The target is a WXG100 family type VII secretion target protein from Cyanophyceae, and the binder is a nanobody. The site is a helical surface rich in acidic side chains, with aromatic and aliphatic patches among them.

Target sequence: MSEYDQRQLHLMSEYIKEFEQGKLKLESLIDTLEALMVSLQTTEASWKDAFESEWWTLEQLYAVALEQSETNLLSSSRDAIDETIVNMKHLLGEVLSPKAALGV

Starting nanobody: EVQLVESGGGLVQPGGSLRLSCVGSGRRFRALSMGWYRQAPGQEPEFLARINPLGETTYADSVKGRFTISRDLAKSTVYLQMDYLKPEDTAVYYCNAISLRYGVDAWGQGTQVTVSS

Predicted structure:
């Protein structure tokens, strides 16, 4: 995995952390993760497909919450958003692990 | 831009069935709220069914139990299965796509459905 892709993946982890800390709004997280995900050059296609699937879940949850109202976002979708965030963090943790970087 | 193309309309006998298709364009199809409407000559447009980005469906009372909306995300297609068709179902059927996030309010050109013996 290239040094460029390693930096992009670490940025993805950092933006997720900022969202969890309330420093980044959900819409901004969705847009930023999309840009970083599509910039990856050497990361395995299977990993990118798995992360994109979680990204679509997050995007679809936000789209529906927006249709229902801003006030419903926090009450009706929070558990599903939290689960998706956990899945994204798991995927990032796996791809950034030293064993994965060694290709074993 | 989102473009929508309906198909599957035609002439059918009362009690028959048809499946309408609406093929959408653009990479954001999964984020669209997709719906079906119809309009008979001289009448106001009528809402029939909607499927939201999470796959949740809503139906007008007039068609509940007879019409089914569904989608195939891999084909960027939404469907309207119409069963037990009646002469009063005769209309032009329109597909609609809405997204508040992306500012989408797109319509197809329509497909004619005629229910007649």

Nothing here has been measured: the structures and all effects on binding are computed predictions. Residues are numbered sequentially along each chain, without an antibody numbering scheme.

In the starting model, the binder's CDR1 pairs R27 and R28 with target E34, lays R30 against W56 with a backbone hydrogen bond to Q60, and rests A31 on E59. In CDR2, N52, P53 and L54 cover the patch around target V64. In CDR3, L100 lies against target E67, Y102 hydrogen-bonds to target E59, and R101 forms salt bridges with target E27, D31 and E59. Each candidate is made from the running best, initially this design, and compared with it.

## Candidate 1: N52W

N52W, in CDR2, is predicted to weaken binding. The asparagine rests against target V64, whereas the tryptophan variant cannot be placed reliably on the target. An indole may be too bulky here, though there are no trustworthy new contacts to show it.

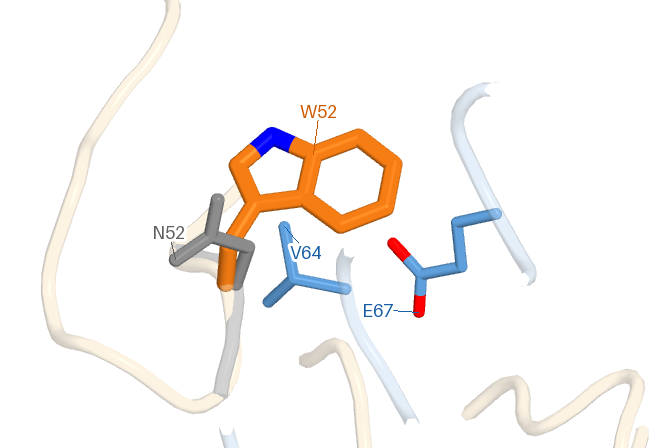
N52W near target V64 and E67, overlaid on the earlier pose, with the old side chain gray, the new one orange and target residues blue. Dashes in these pictures mark polar contacts in a single prediction; only those that persist from model to model count as bonds in the text.

## Candidate 2: R27F+P53L+I98P

The calculation disfavors R27F+P53L+I98P, which alters every CDR. It removes the charge that pairs with target E34, replaces a proline lying on target Q60, A63 and V64, and constrains the CDR3 backbone near target E67. No convincing complex emerges, and the blame cannot be divided.

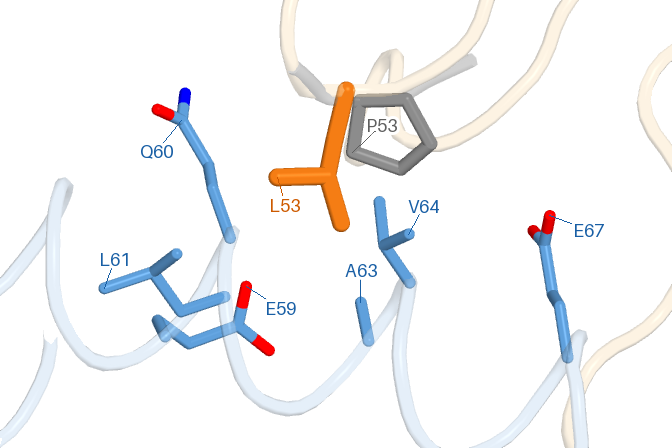
P53L overlaid on the earlier pose, near target Q60, A63 and V64.

## Candidate 3: R101G

R101G is expected to be a weaker binder. This CDR3 arginine bridges target E27, D31 and E59 while lying against Y62. Glycine offers neither charge nor side-chain surface, which plausibly explains why the variant has no dependable binding orientation.

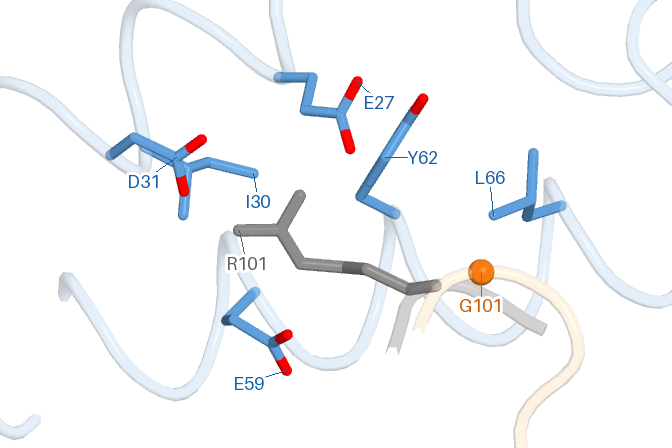
R101G overlaid on the earlier pose, among target E27, D31, E59 and Y62.

## Candidate 4: S33R

S33R, in CDR1, is predicted to strengthen binding and becomes the running best. Serine only grazes target E67, while arginine packs against it; binder P53 meanwhile loses its packing on target A63. Longer reach and complementary charge probably help, although no salt bridge to E67 is modelled.

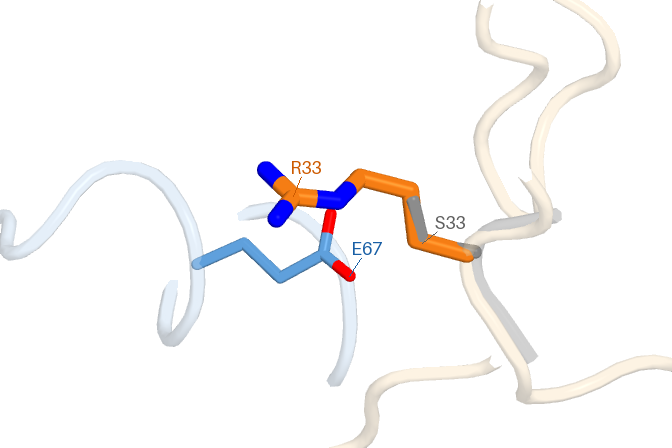
S33R beside target E67.

## Candidate 5: R28Y

R28Y leaves predicted binding about the same and is not kept. This CDR1 position trades its salt bridge with target E34 for a hydrogen bond and ring packing on target W56. Neighboring binder R27 gains a salt bridge to target E52 and contact with W56. The gains and the lost charge pair seem to balance.

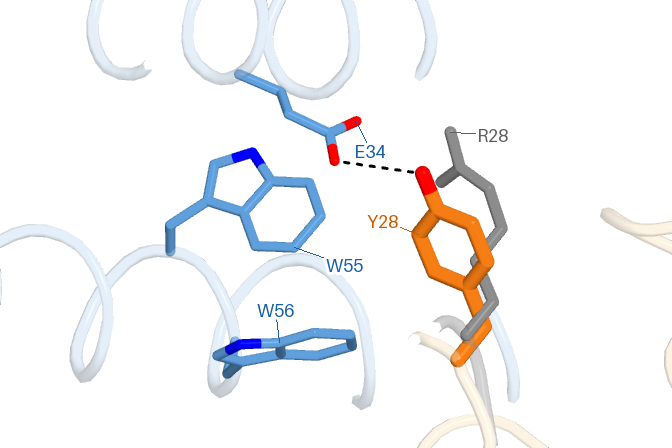
R28Y with target E34, W55 and W56.

## Candidate 6: N52R

N52R is predicted to diminish binding sharply. Asparagine's contact with target V64 gives way to a complex too uncertain to interpret. Since tryptophan also fares poorly, I suspect that this CDR2 position has little room for a large side chain, even a positive one.

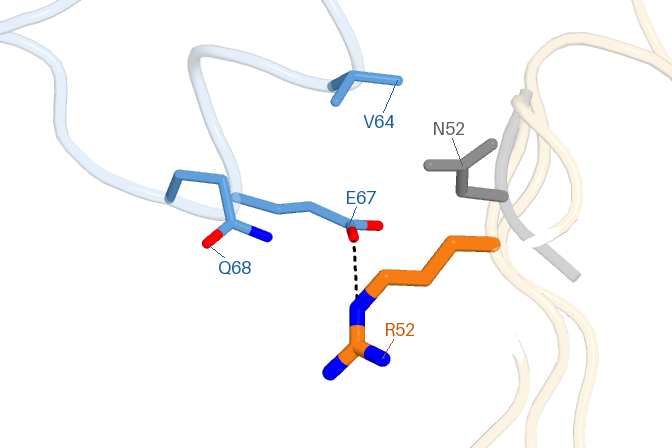
N52R near target V64, E67 and Q68.

## Candidate 7: R27K+R30Y+L100F

R27K+R30Y+L100F is disfavored by the calculation. Beforehand, binder R27 pairs with target E34, binder R30 lies on target W56, and binder L100 skims target L66 and E67. Lysine preserves a charge and the rings could in principle pack, but the variant's placement is unreliable and no single substitution can be held responsible.

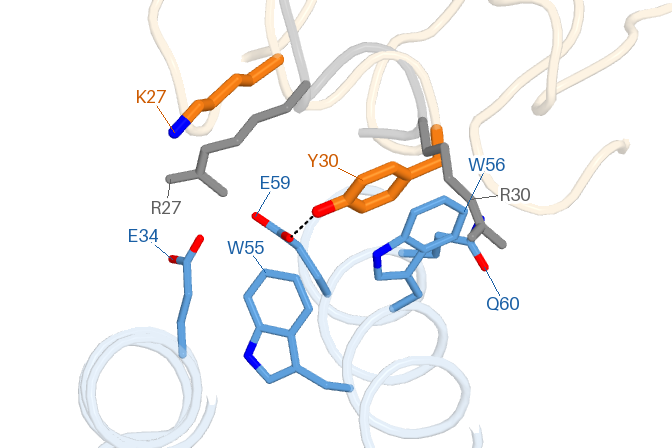
R30Y and R27K around target E34, W55, W56 and Q60.

## Candidate 8: R33N

With R33N, binding is predicted to weaken, so arginine stays. The shorter, neutral asparagine presumably cannot reproduce its packing against target E67, though the model settles on no clear arrangement in which to check.

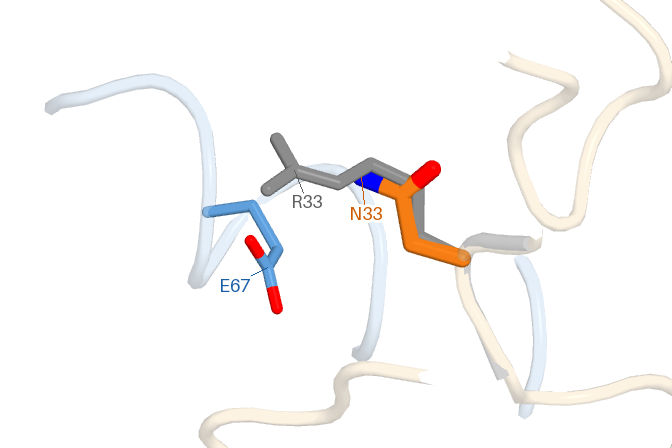
R33N beside target E67.

## Candidate 9: R28Y+R33S+Y102R

R28Y+R33S+Y102R is predicted to boost binding, and all three substitutions are carried forward. In CDR3, R102 replaces tyrosine's hydrogen bond and packing at target E59 with a salt bridge. In CDR1, Y28 exchanges the salt bridge to target E34 for a hydrogen bond and packs against E34, W55 and W56, while binder R27 picks up target E52 and W56. The restored S33 again only brushes target E67.

Since R28Y alone is neutral and R33S undoes a gain, R102 is a tempting explanation, but this candidate does not isolate it.

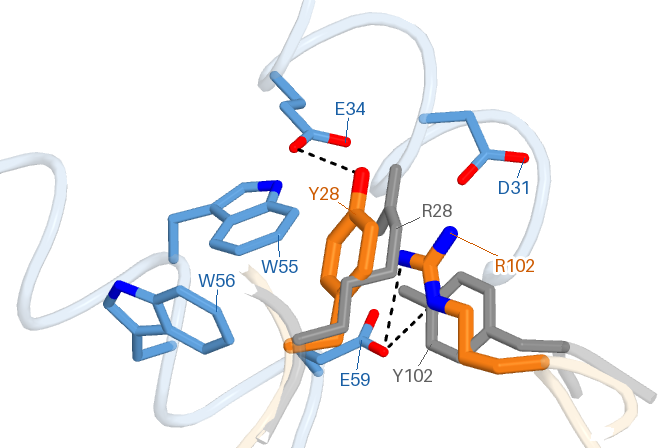
R28Y and Y102R with target D31, E34, W55, W56 and E59.

## Candidate 10: L54F+R101Y+R102Y

L54F+R101Y+R102Y is expected to be a much weaker binder. It strips CDR3 of the arginines that pair with target E27, D31 and E59, and enlarges the CDR2 leucine seated on target Q60, L61 and V64. Lost charge is a likely contributor, but with simultaneous changes and no credible docking, that remains an inference.

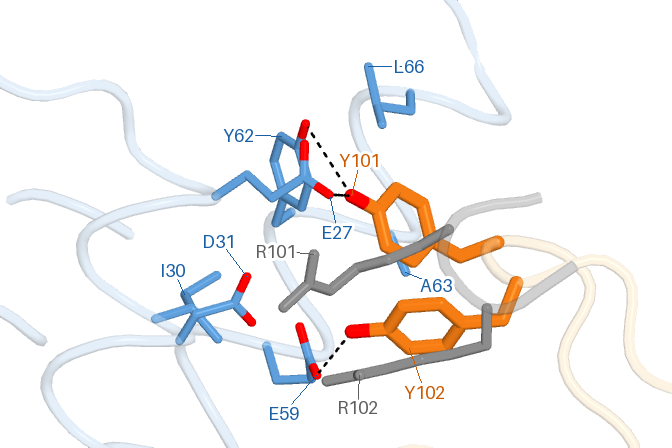
R101Y and R102Y near target E27, D31, E59 and Y62.

## Candidate 11: R27M

R27M is predicted to weaken binding. The CDR1 arginine forms salt bridges with target E34 and E52 and leans on W56; methionine retains only a glancing contact with W56. Binder R101 gains packing on target L66, evidently too little to compensate. A long side chain without the charge appears insufficient at position 27.

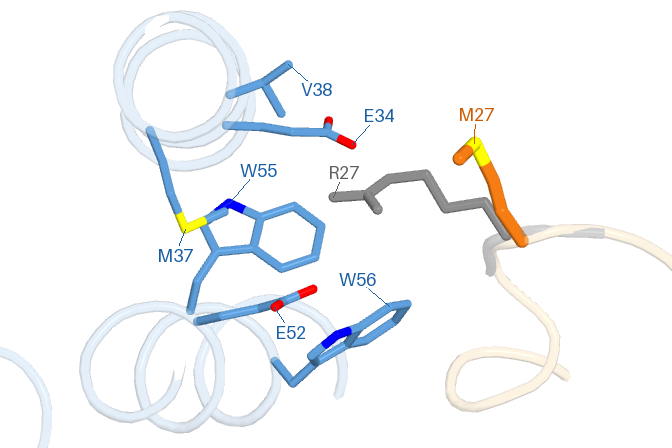
R27M among target E34, E52, W55 and W56.

## Candidate 12: L100K

The calculation favors L100K, which becomes the running best. The CDR3 leucine lies against target L66 and E67. Lysine keeps the E67 packing and adds a backbone hydrogen bond to it, while binder R101 takes over contact with L66. A positive side chain may suit these acidic surroundings, although it forms no modelled salt bridge, and a small adjustment of the loop could matter as much.

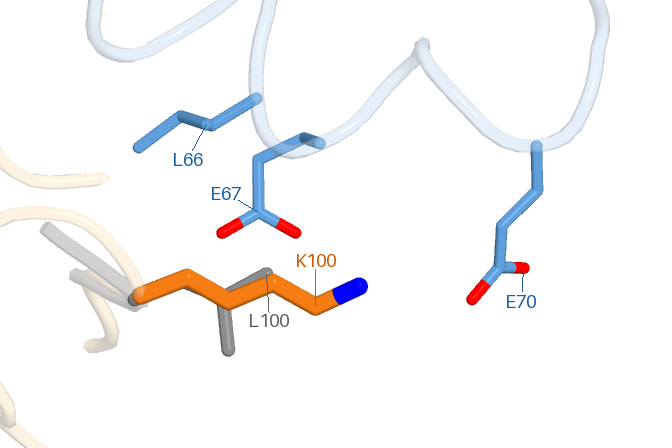
L100K beside target L66, E67 and E70.

## Candidate 13: P53L

P53L on its own is strongly disfavored by the calculation. Proline sits on target Q60 and V64; leucine shifts to A63 and V64, and neighboring binder L54 loses its hold on target Q60 and L61. The proline ring probably shapes CDR2 so that L54 can seat properly.

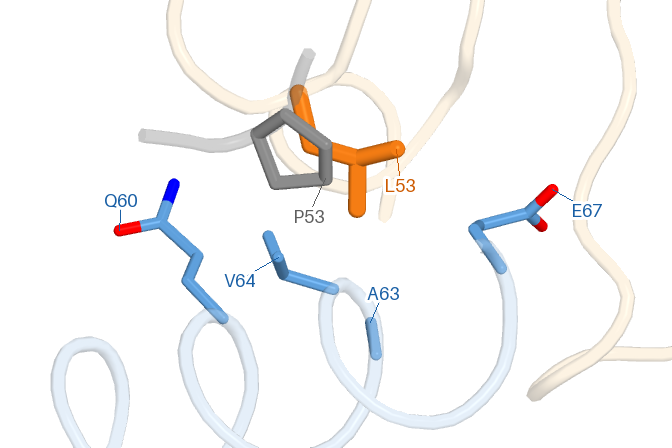
P53L with target Q60, A63, V64 and E67.

## Candidate 14: R102Y

The reversion R102Y is predicted to weaken binding greatly. Tyrosine still hydrogen-bonds to target E59 and lies against it, but the salt bridge is gone. Binder A31 and R101 also lose their packing on E59, and binder Y28 comes off target W55. This isolates position 102 and supports arginine there, apparently both for its charge and for the fit of nearby residues.

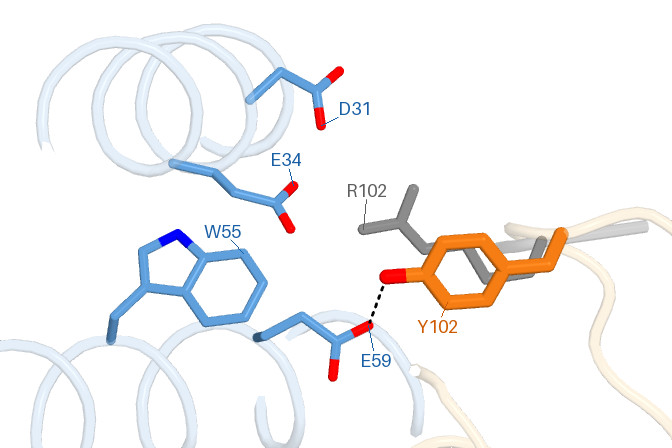
R102Y near target D31, E34, W55 and E59.

## Candidate 15: R101Y

R101Y is expected to be a far weaker binder. The tyrosine is well surrounded, packing against target E27, I30, E59, Y62 and L66 and hydrogen-bonding to D31, and binder R102 even gains a salt bridge to D31. What disappears is R101's own pairing with target E27, D31 and E59. Extensive packing seems a poor substitute for a positive charge within this acidic cluster.

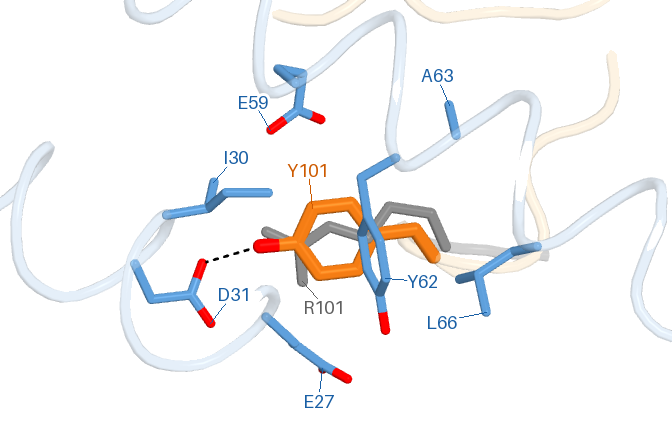
R101Y among target E27, I30, D31, E59, Y62 and L66.

## Candidate 16: R27P+N52S+L54I

R27P+N52S+L54I is predicted to diminish binding. Proline forfeits the salt bridges to target E34 and E52 and scarcely reaches W56. Serine, like the asparagine it replaces, just grazes target V64, and isoleucine keeps target Q60 and V64 but loses L61. The charge loss echoes R27M, though the CDR2 changes may contribute too.

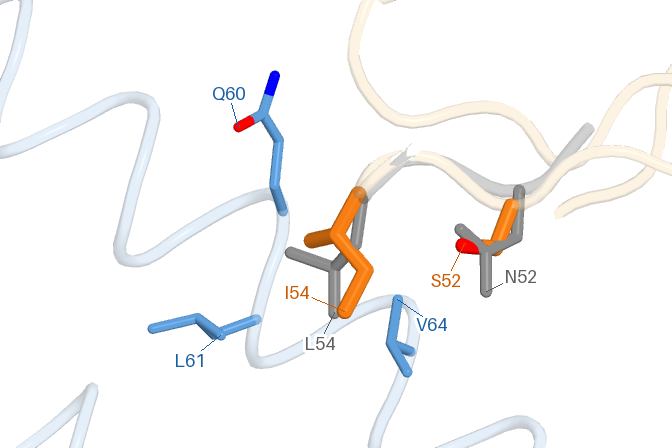
L54I and N52S beside target Q60, L61 and V64.

## Candidate 17: S99Y

The calculation heavily disfavors S99Y. This CDR3 serine hardly contacts target E67, whereas tyrosine hydrogen-bonds to target E59 and packs against E59 and A63. Binder S33 gains a hydrogen bond to E67, and binder R102 gains salt bridges to target D31 and E34.

However, binder Y28, A31 and L54 lose their packing on target W55, E59 and Q60, respectively. The ring may push the other loops out of place, but the contacts alone do not explain so large a penalty.

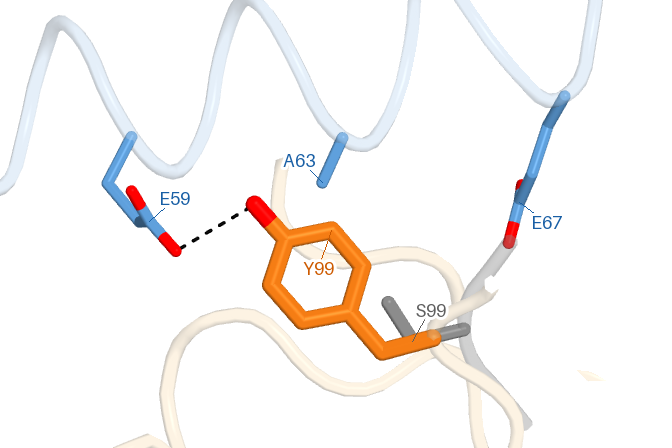
S99Y with target E59, A63 and E67.

## The resulting design

The best design overall is candidate 12, which carries R28Y+L100K+Y102R relative to the start, with position 33 back to serine. It is expected to be a much stronger binder than the starting nanobody, although confidence in its modelled interface is only moderate.

Final nanobody: EVQLVESGGGLVQPGGSLRLSCVGSGRYFRALSMGWYRQAPGQEPEFLARINPLGETTYADSVKGRFTISRDLAKSTVYLQMDYLKPEDTAVYYCNAISKRRGVDAWGQGTQVTVSS

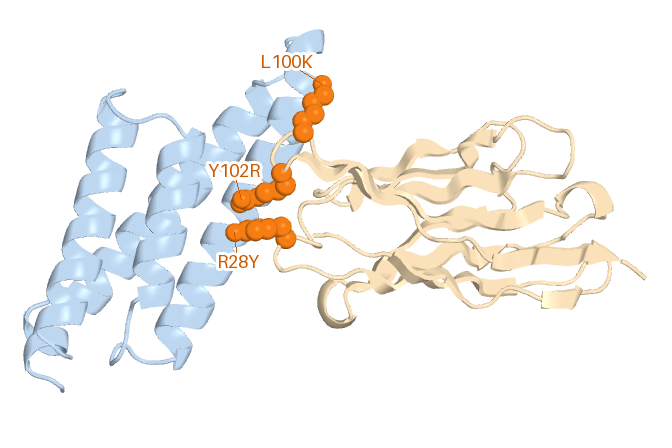
The whole final complex, with the target pale blue, the binder pale orange and side chains that differ from the start as orange spheres.

## What this target wants from a binder

The predictions favor positive charge placed where it meets the target's carboxylates. The clearest cases are in CDR3: binder R101 against target E27, D31 and E59, and binder R102 against E59. Lysine is preferred to leucine at binder position 100, beside target E67. In CDR1, they favor arginine at 27, pairing with target E34 and E52. Arginine at 33 helps in the starting background, but the best design does without it.

Packing surrounds these charges. Binder Y28 lies on target W55 and W56, although that substitution alone shows no predicted gain, while binder R30 and A31 rest on target W56 and E59. In CDR2, the predictions favor keeping proline at 53, with leucine at 54 covering target Q60, L61 and V64, though alternatives to that leucine are tested only in combination.

They argue against neutral replacements for binder R27, R101 or R102, against leucine at 53, and against large side chains at 52 or 99. Neither extra positive charge nor new contacts guarantee better predicted binding; they seem to help when the existing fit of the loops is largely preserved.